Shaping a minibinder against a DUF4138 protein

The target was a DUF4138 domain-containing protein from Flavobacteriaceae: MLKSSFERIKTKRKKGIKIQLQKMVYNTSEVYLVIEIKNRSGIDFEIDYLNVYRTNGNNKRKASYQRLGQEVIYKHKTPETIVNGRSQRFIYVLPKFVLGDNEKLVLELKETNGSRKIIL

The starting binder had 70 residues: SEEFSSKEDKKEFKSILAALAKRLNKILGGNITKEKAEKIAEKMLKQGYSATDIIIAFLELLELAEKLKQ

The two are predicted to dock like this:
């Protein structure tokens, strides 16, 4: 049974930052990811990168662990900074892919000139 | 002000909008042309919505339309 598009798919909170994958919509040859980032950390969050990966699980210590970066073909004005107390919702468009039975979609958000890294 | 930072950014927006409009038309059986979708998007841009907000709105309509079709 396909997951409803109105349900939250994945959420991660770390050090006052919440990143959420809210929707994953397939359309012909593309995949649309609706992503929201909320900053309640007390300081502004300057985005270095937000990358999308396919992994063969979430155990990085396994010798068989692999992480394959996914190309983002369109992103409209991805925020450069999430001001403290604010949230931003935006879209990543990727070439269509099909997750294998043991594959997971992973988003990695990294702060510029800082130590904050959030993996969803 | 400039919502799009490049010609490629605007072209990608229009391409996405056209694809979503086509899919909506197929599901709902209406006359949702590329031109009508662009007119709606243009109106929403003037109202202060970002291109991202517009795409999300069309995605939500598409998902709702698919749910109602079931």
């Amino acid at each position: 049974m396909l997951k409803s598009s109105f349900e939250r798919i994945k959420t991660k909170r770390k050090k006052g930052i919440k990143i959420q994958l809210q929707k994953m919509v397939y359309n012909t040859s593309e995949v649309y990811l609706v992503i929201e980032i909320k900053n309640r950390s007390g300081i502004d969050f300057e985005i270095d990168y937000l990358n999308v990966y396919r992994t063969n699980g979430n155990n990085k210590r396994k010798a068989s662990y692999q992480r394959l970066g996914q190309e983002v073909i369109y992103k409209h004005k991805t925020p450069e900074t999430i001001v403290n107390g604010r949230s931003q919702r935006f879209i990543y468009v990727l070439p269509k892919f099909v997750l294998g039975d043991n594959e997971k979609l992973v988003l990695e958000l990294k702060e510029t000139n800082g130590s904050r890294k959030i993996i969803l | 002000s400039e919502e799009f930072s490049s010609k490629e950014d605007k072209k990608e927006f229009k391409s996405i909008l056209a694809a979503l409009a086509k899919r909506l038309n197929k599901i709902l059986g209406g006359n949702i042309t590329k031109e009508k979708a662009e007119k709606i998007a243009e109106k929403m841009l003037k109202q202060g919505y970002s291109a991202t907000d517009i795409i999300i709105a069309f995605l939500e309509l598409l998902e709702l339309a698919e749910k109602l079709k079931q």

The site lay mostly on target strands, with hydrophobic V25, Y32, V34, Y74 and I91 alongside polar or charged K23, E30, H76, K77 and R89. The binder met it with helices 1 and 3 and its N-terminal loop. Every structure and effect on binding described here came from computation, not experiment.

Round 1 made I16L+I55L. Binder I16, in helix 1, had rested on target Y32 and Y74, and I55, in helix 3, on target I91. Predicted affinity rose, and this became the working design. Both leucines kept those contacts, and L16 added target E30 and V93. Leucine's shape may have suited the surface better, though neither mutation was tested alone.

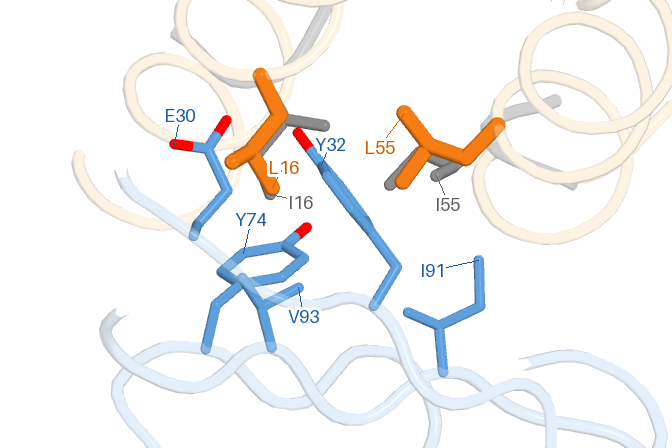
I16L+I55L, with old side chains gray, new ones orange, and target E30, Y32, Y74, I91 and V93 blue. Here and below, any dashes link polar atoms that lie close in one sampled model; the text goes by what most predictions agree on, which may be fewer bonds.

Round 2 tried E12S+L16I+L62I+E66K. In helix 1, E12 and L16 had shared target Y74; in helix 3, L62 had grazed target F6 and E66 had leaned on it. Predicted affinity fell sharply. I16 lost target E30, I62 had no lasting partner, and K66 only brushed target V25 and Y26. Thinner packing was a plausible cause, and the set was dropped.

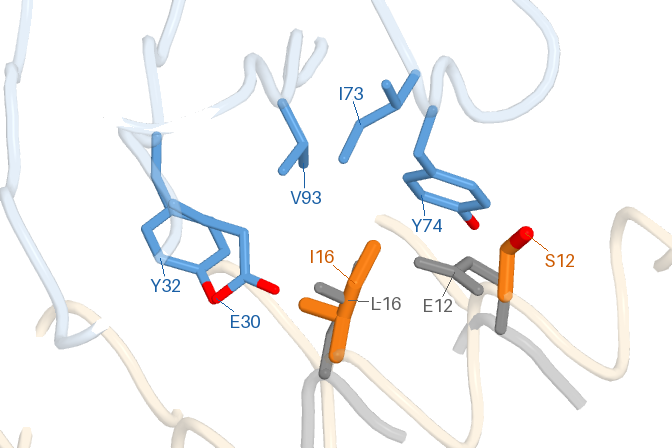
L16I and E12S near target E30, Y32, Y74 and V93.

Round 3 introduced E3Y in the loop, where the glutamate had hydrogen-bonded to target H76 and formed a salt bridge with target K77. Predicted affinity was far lower, and no reliable pose emerged. Losing the charge pair may have loosened the loop.

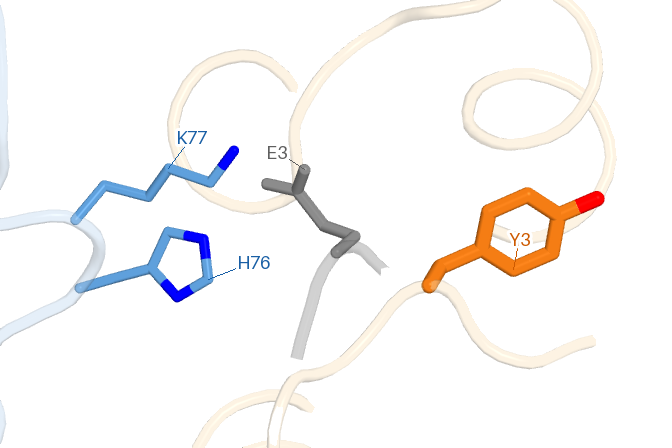
E3Y laid onto the earlier design's pose, beside target H76 and K77.

Round 4 tested T52E in helix 3, where threonine had touched target F90. Predicted affinity fell steeply, and the binder could not be placed with confidence. A carboxylate was probably costly to bury against this partly hydrophobic patch.

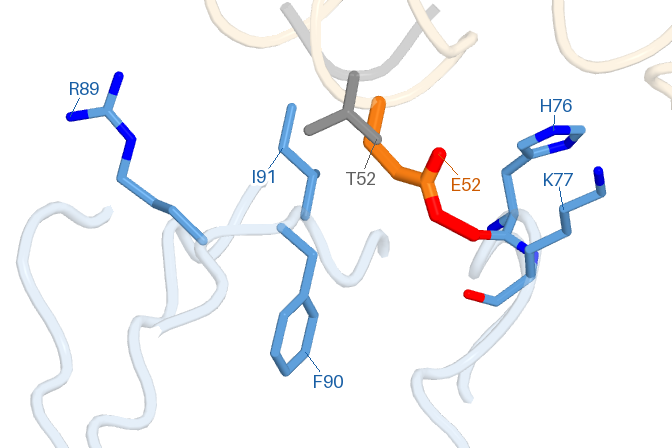
T52E with target H76, R89, F90 and I91.

Round 5 combined E3S+L55I. Binder E3 had held target H76 and K77, while L55 had covered target I91. The result was much lower predicted affinity and an uncertain pose. Removing the loop's charge was again a suspect, but reverting position 55 could also have contributed.

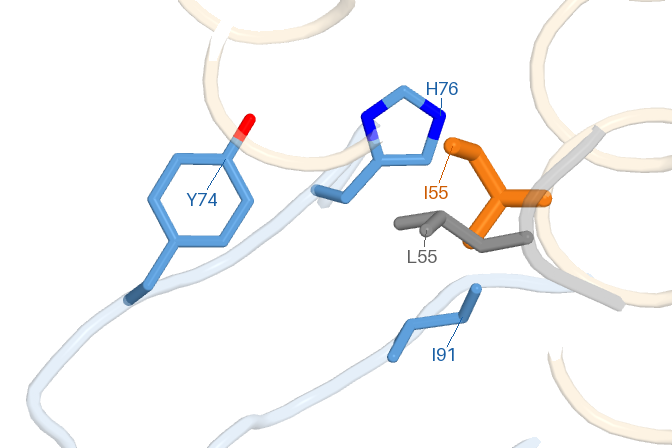
L55I with target Y74, H76 and I91.

Round 6 made E12S alone, at a glutamate that had lain against target Y74. Predicted affinity was higher, and S12 joined the working design. Serine kept that contact, and binder E3 gained a backbone hydrogen bond to target H76. A small neutral residue perhaps sat more easily beside the ring, suggesting that round 2 had suffered from its other mutations or their combination.

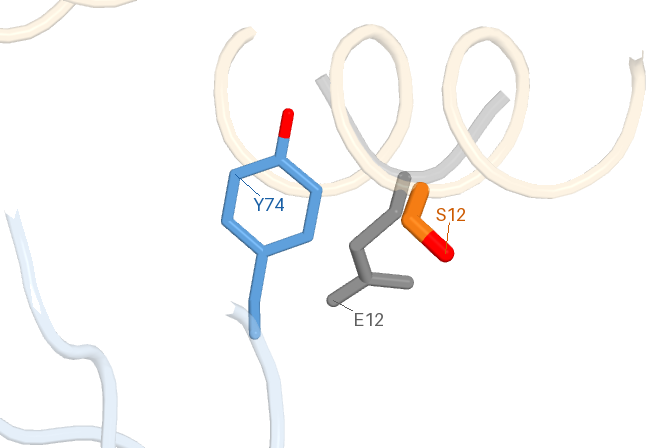
E12S beside target Y74.

Round 7 paired R23L+K67Y. Binder R23, in helix 1, had grazed target N27, and K67, in helix 3, had skimmed the target's N-terminus. Predicted affinity fell a long way. L23 settled against target N27, Y67 found no steady partner, and binder E3 lost its hold on target H76. That distant loss may have outweighed the new packing.

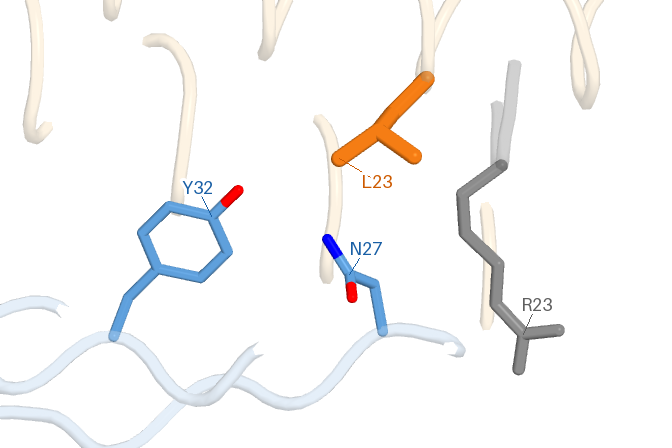
R23L near target N27 and Y32.

Round 8 tried T52V, at a threonine then touching target F90 and I91. Predicted affinity was far lower. Valine contacted target H76 and F90 but left I91, and hydrogen bonds from helix 1 to target Y74 and N27 disappeared. Even this similarly sized replacement seemed to disturb how the helices sat.

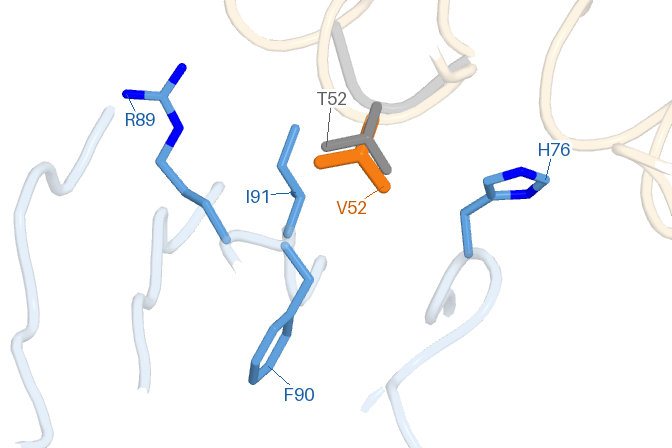
T52V among target H76, R89, F90 and I91.

Round 9 made F13M+K67Y. Binder F13, in helix 1, had only brushed target Y74, as K67 had the target's N-terminus. Predicted affinity fell heavily, leaving no trustworthy pose. Such faint contacts did not explain the loss; K67Y had also appeared in round 7 but was never isolated.

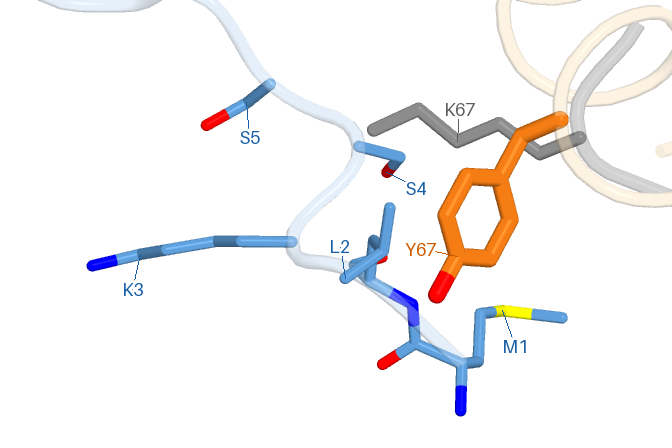
K67Y laid onto the earlier design's pose, near target M1 through S5.

Round 10 tested F13V+A51L. Binder F13 had lain at the edge of target Y74, and A51, in helix 3, against target H76. Predicted affinity was much lower. The pose shifted, with V13, L51 and T52 all meeting target H76 while E3 lost it. Extra bulk at position 51 may have forced the rearrangement.

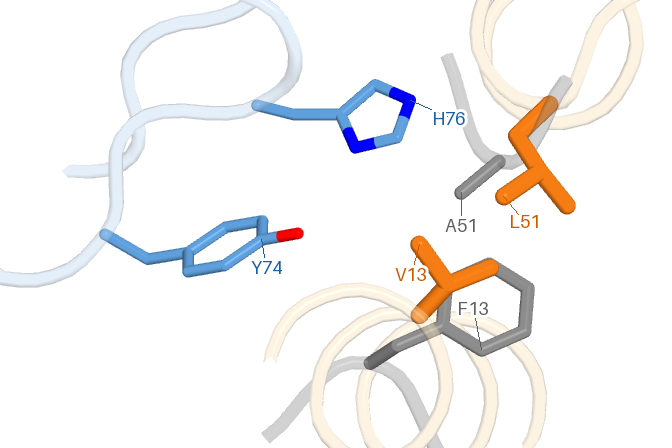
F13V+A51L around target Y74 and H76.

Round 11 brought D9E+A51S. Binder D9, in helix 1, had hydrogen-bonded to target Y74, and A51 had touched target H76. Predicted affinity rose, and both mutations were kept. The longer E9 formed a salt bridge with target K77, and S51 hydrogen-bonded to target H76. Binder F13 and L55 also closed on that histidine, while E3 left it for a backbone hydrogen bond to target K77. Better polar pairing probably helped, though the credit could not be divided.

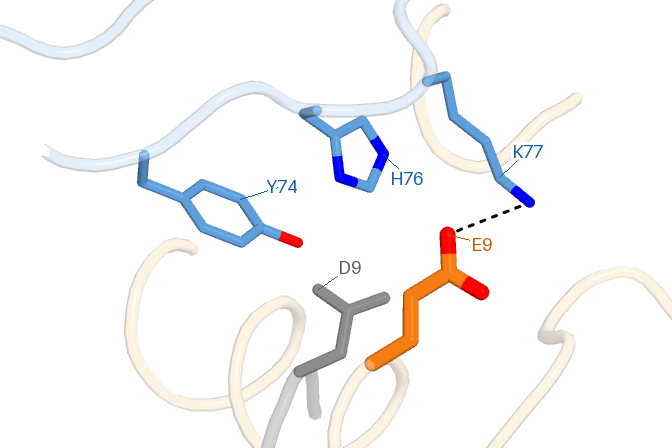
D9E with target Y74, H76 and K77.

Round 12 made T52F, where threonine now rested on target I91. Predicted affinity fell sharply. The ring reached target V34, R89, F90 and I91, but binder I56 lost its packing against target R89, as did E60 and E63 against target K23. The large side chain may have pried the rest of helix 3 away.

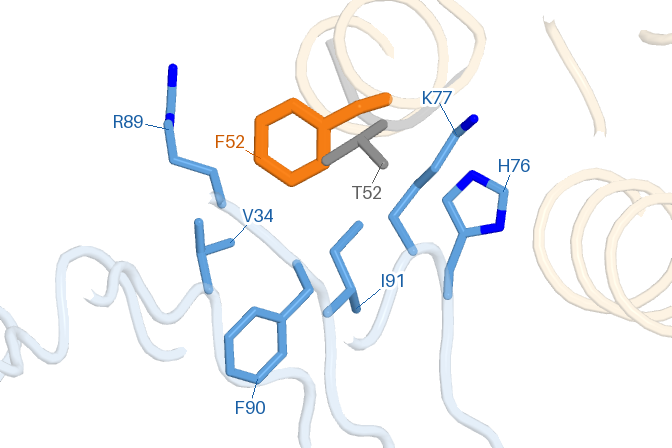
T52F among target V34, R89, F90 and I91.

Round 13 tried L20Y in helix 1, at a leucine lying against target Y32. Predicted affinity came out far lower. Tyrosine kept the same partner, so the contacts offered no explanation.

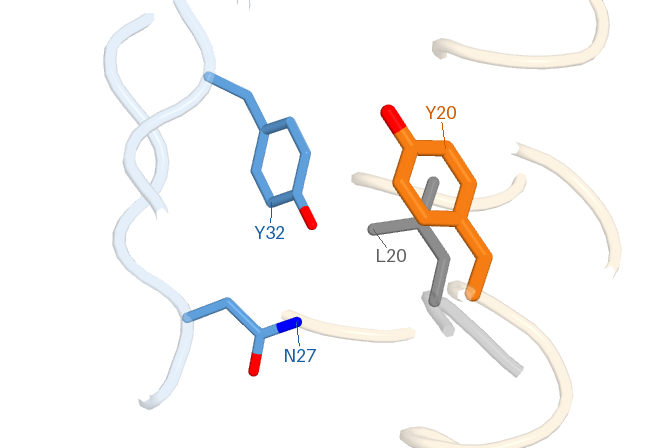
L20Y beside target N27 and Y32.

Round 14 combined A19R+T52V+I56V+E60D. In helix 1, A19 had scarcely reached target Y32. In helix 3, T52 had touched target I91, I56 had covered target V34, R89 and I91, and E60 had paired with target K23. Predicted affinity was higher, and all four entered the working design. R19 made a salt bridge with target E30, and D60 preserved the one with target K23. V52 met target K77, R89 and I91, and V56 met target F6 and V34. T52V alone had done badly in an earlier background, so either its changed neighbors accommodated it or gains such as the new charge pair may have covered its cost.

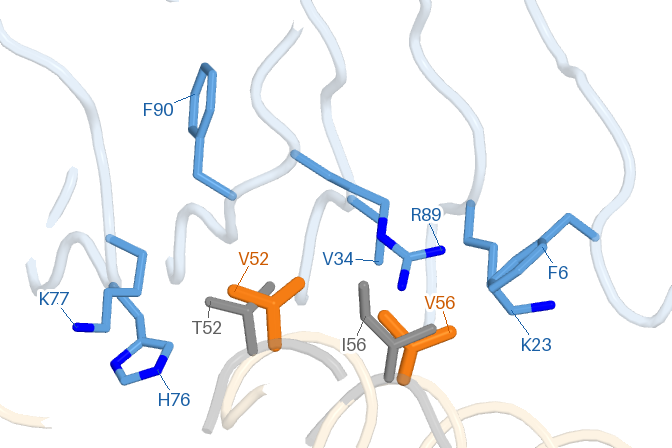
T52V and I56V with target F6, V34, K77 and R89.

Round 15 tested S15I+E63Q. Binder S15, in helix 1, had lacked a steady partner; E63, in helix 3, had formed a salt bridge with target K23 and touched target V25. Predicted affinity was essentially unchanged, and the working design stood. I15 reached target Y74, while Q63 hydrogen-bonded to target K23 and stayed on V25. Other helix 1 contacts came and went, so gains and losses perhaps canceled.

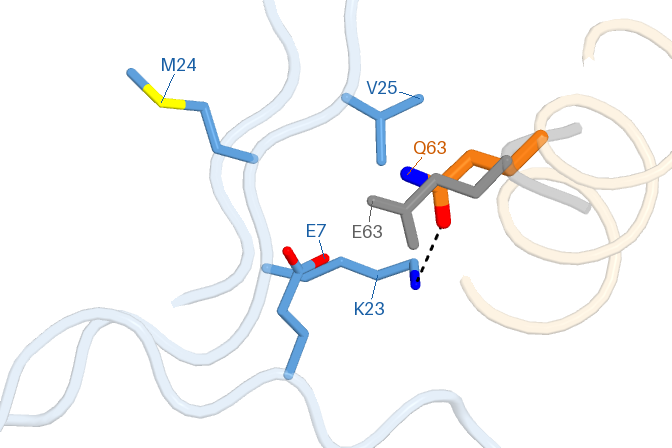
E63Q near target K23 and V25.

Round 16 made D53T+L59Y in helix 3. D53 had formed a salt bridge with target R89, and L59 had spanned target V25 and Y32. Predicted affinity fell steeply. T53 offered the arginine only a hydrogen bond, and Y59 lost target V25. The missing charge, the bulkier ring or both could have been responsible.

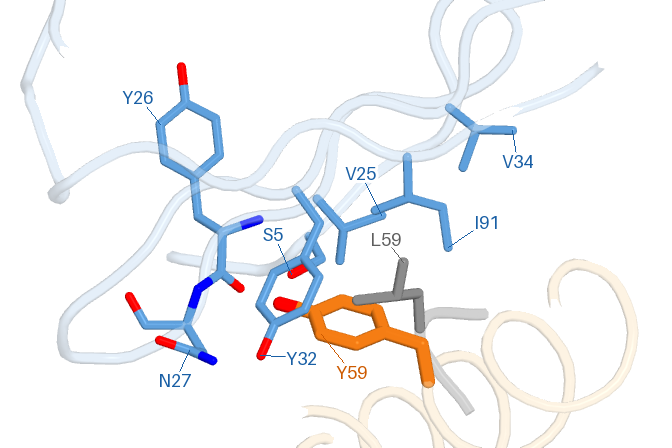
L59Y among target V25, Y32, V34 and I91.

Round 17 tried E9K+L59M. Binder E9 had paired with target K77, and L59 had sat on target V25 and Y32. Predicted affinity was lower. In a shifted pose, M59 added target K23, V34 and I91, but K9 had no stable contact and binder E3 lost its bond to target K77. Reversing the charge beside that lysine probably cost more than the wider packing returned.

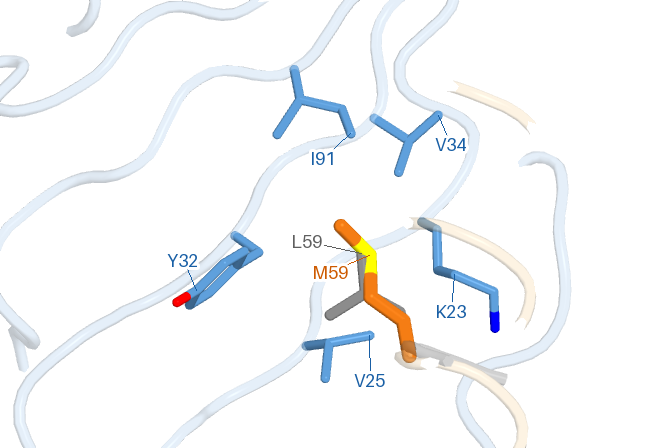
L59M with target K23, V25, Y32, V34 and I91.

The best design was that of round 14, carrying D9E+E12S+I16L+A19R+A51S+T52V+I55L+I56V+E60D. Its modelled interface was confident, and its predicted affinity was far higher than at the start.

Its sequence was: SEEFSSKEEKKSFKSLLARLAKRLNKILGGNITKEKAEKIAEKMLKQGYSSVDILVAFLDLLELAEKLKQ

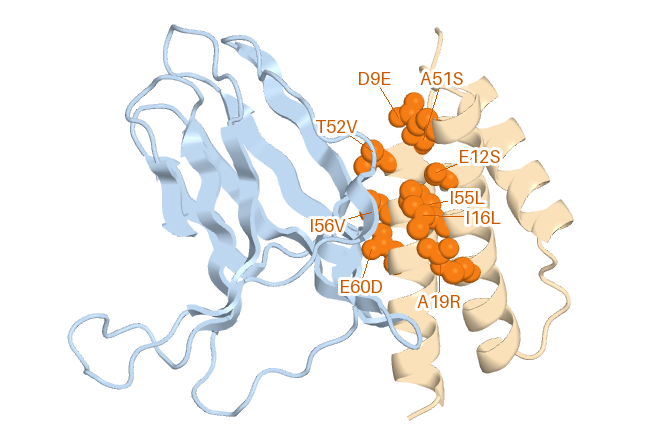
The final complex, with the target pale blue, the binder pale orange, and side chains differing from the start as orange spheres.

Against this target, the predictions favored a center of moderately sized aliphatic side chains: binder L16, L20 and L59 around target Y32, V52 and L55 on target I91, and V56 on target V34. Around it they favored complementary charges, with binder E9 facing target K77, R19 facing target E30, D53 facing target R89, and D60 and E63 facing target K23, although glutamine at 63 was tolerated alongside S15I. Small polar serines suited binder positions 12 and 51, beside target Y74 and H76, and binder E3 and F13 were best retained. Many of these preferences rested on grouped mutations.

The predictions disfavored aromatic replacements at binder positions 3, 20 and 52 and glutamate at 52, where even valine was accepted only with other changes. Less certainly, they disfavored lysine at 9, leucine at 51, and tyrosine at 59 or 67. Broader packing by one side chain did not raise predicted affinity when established contacts elsewhere gave way.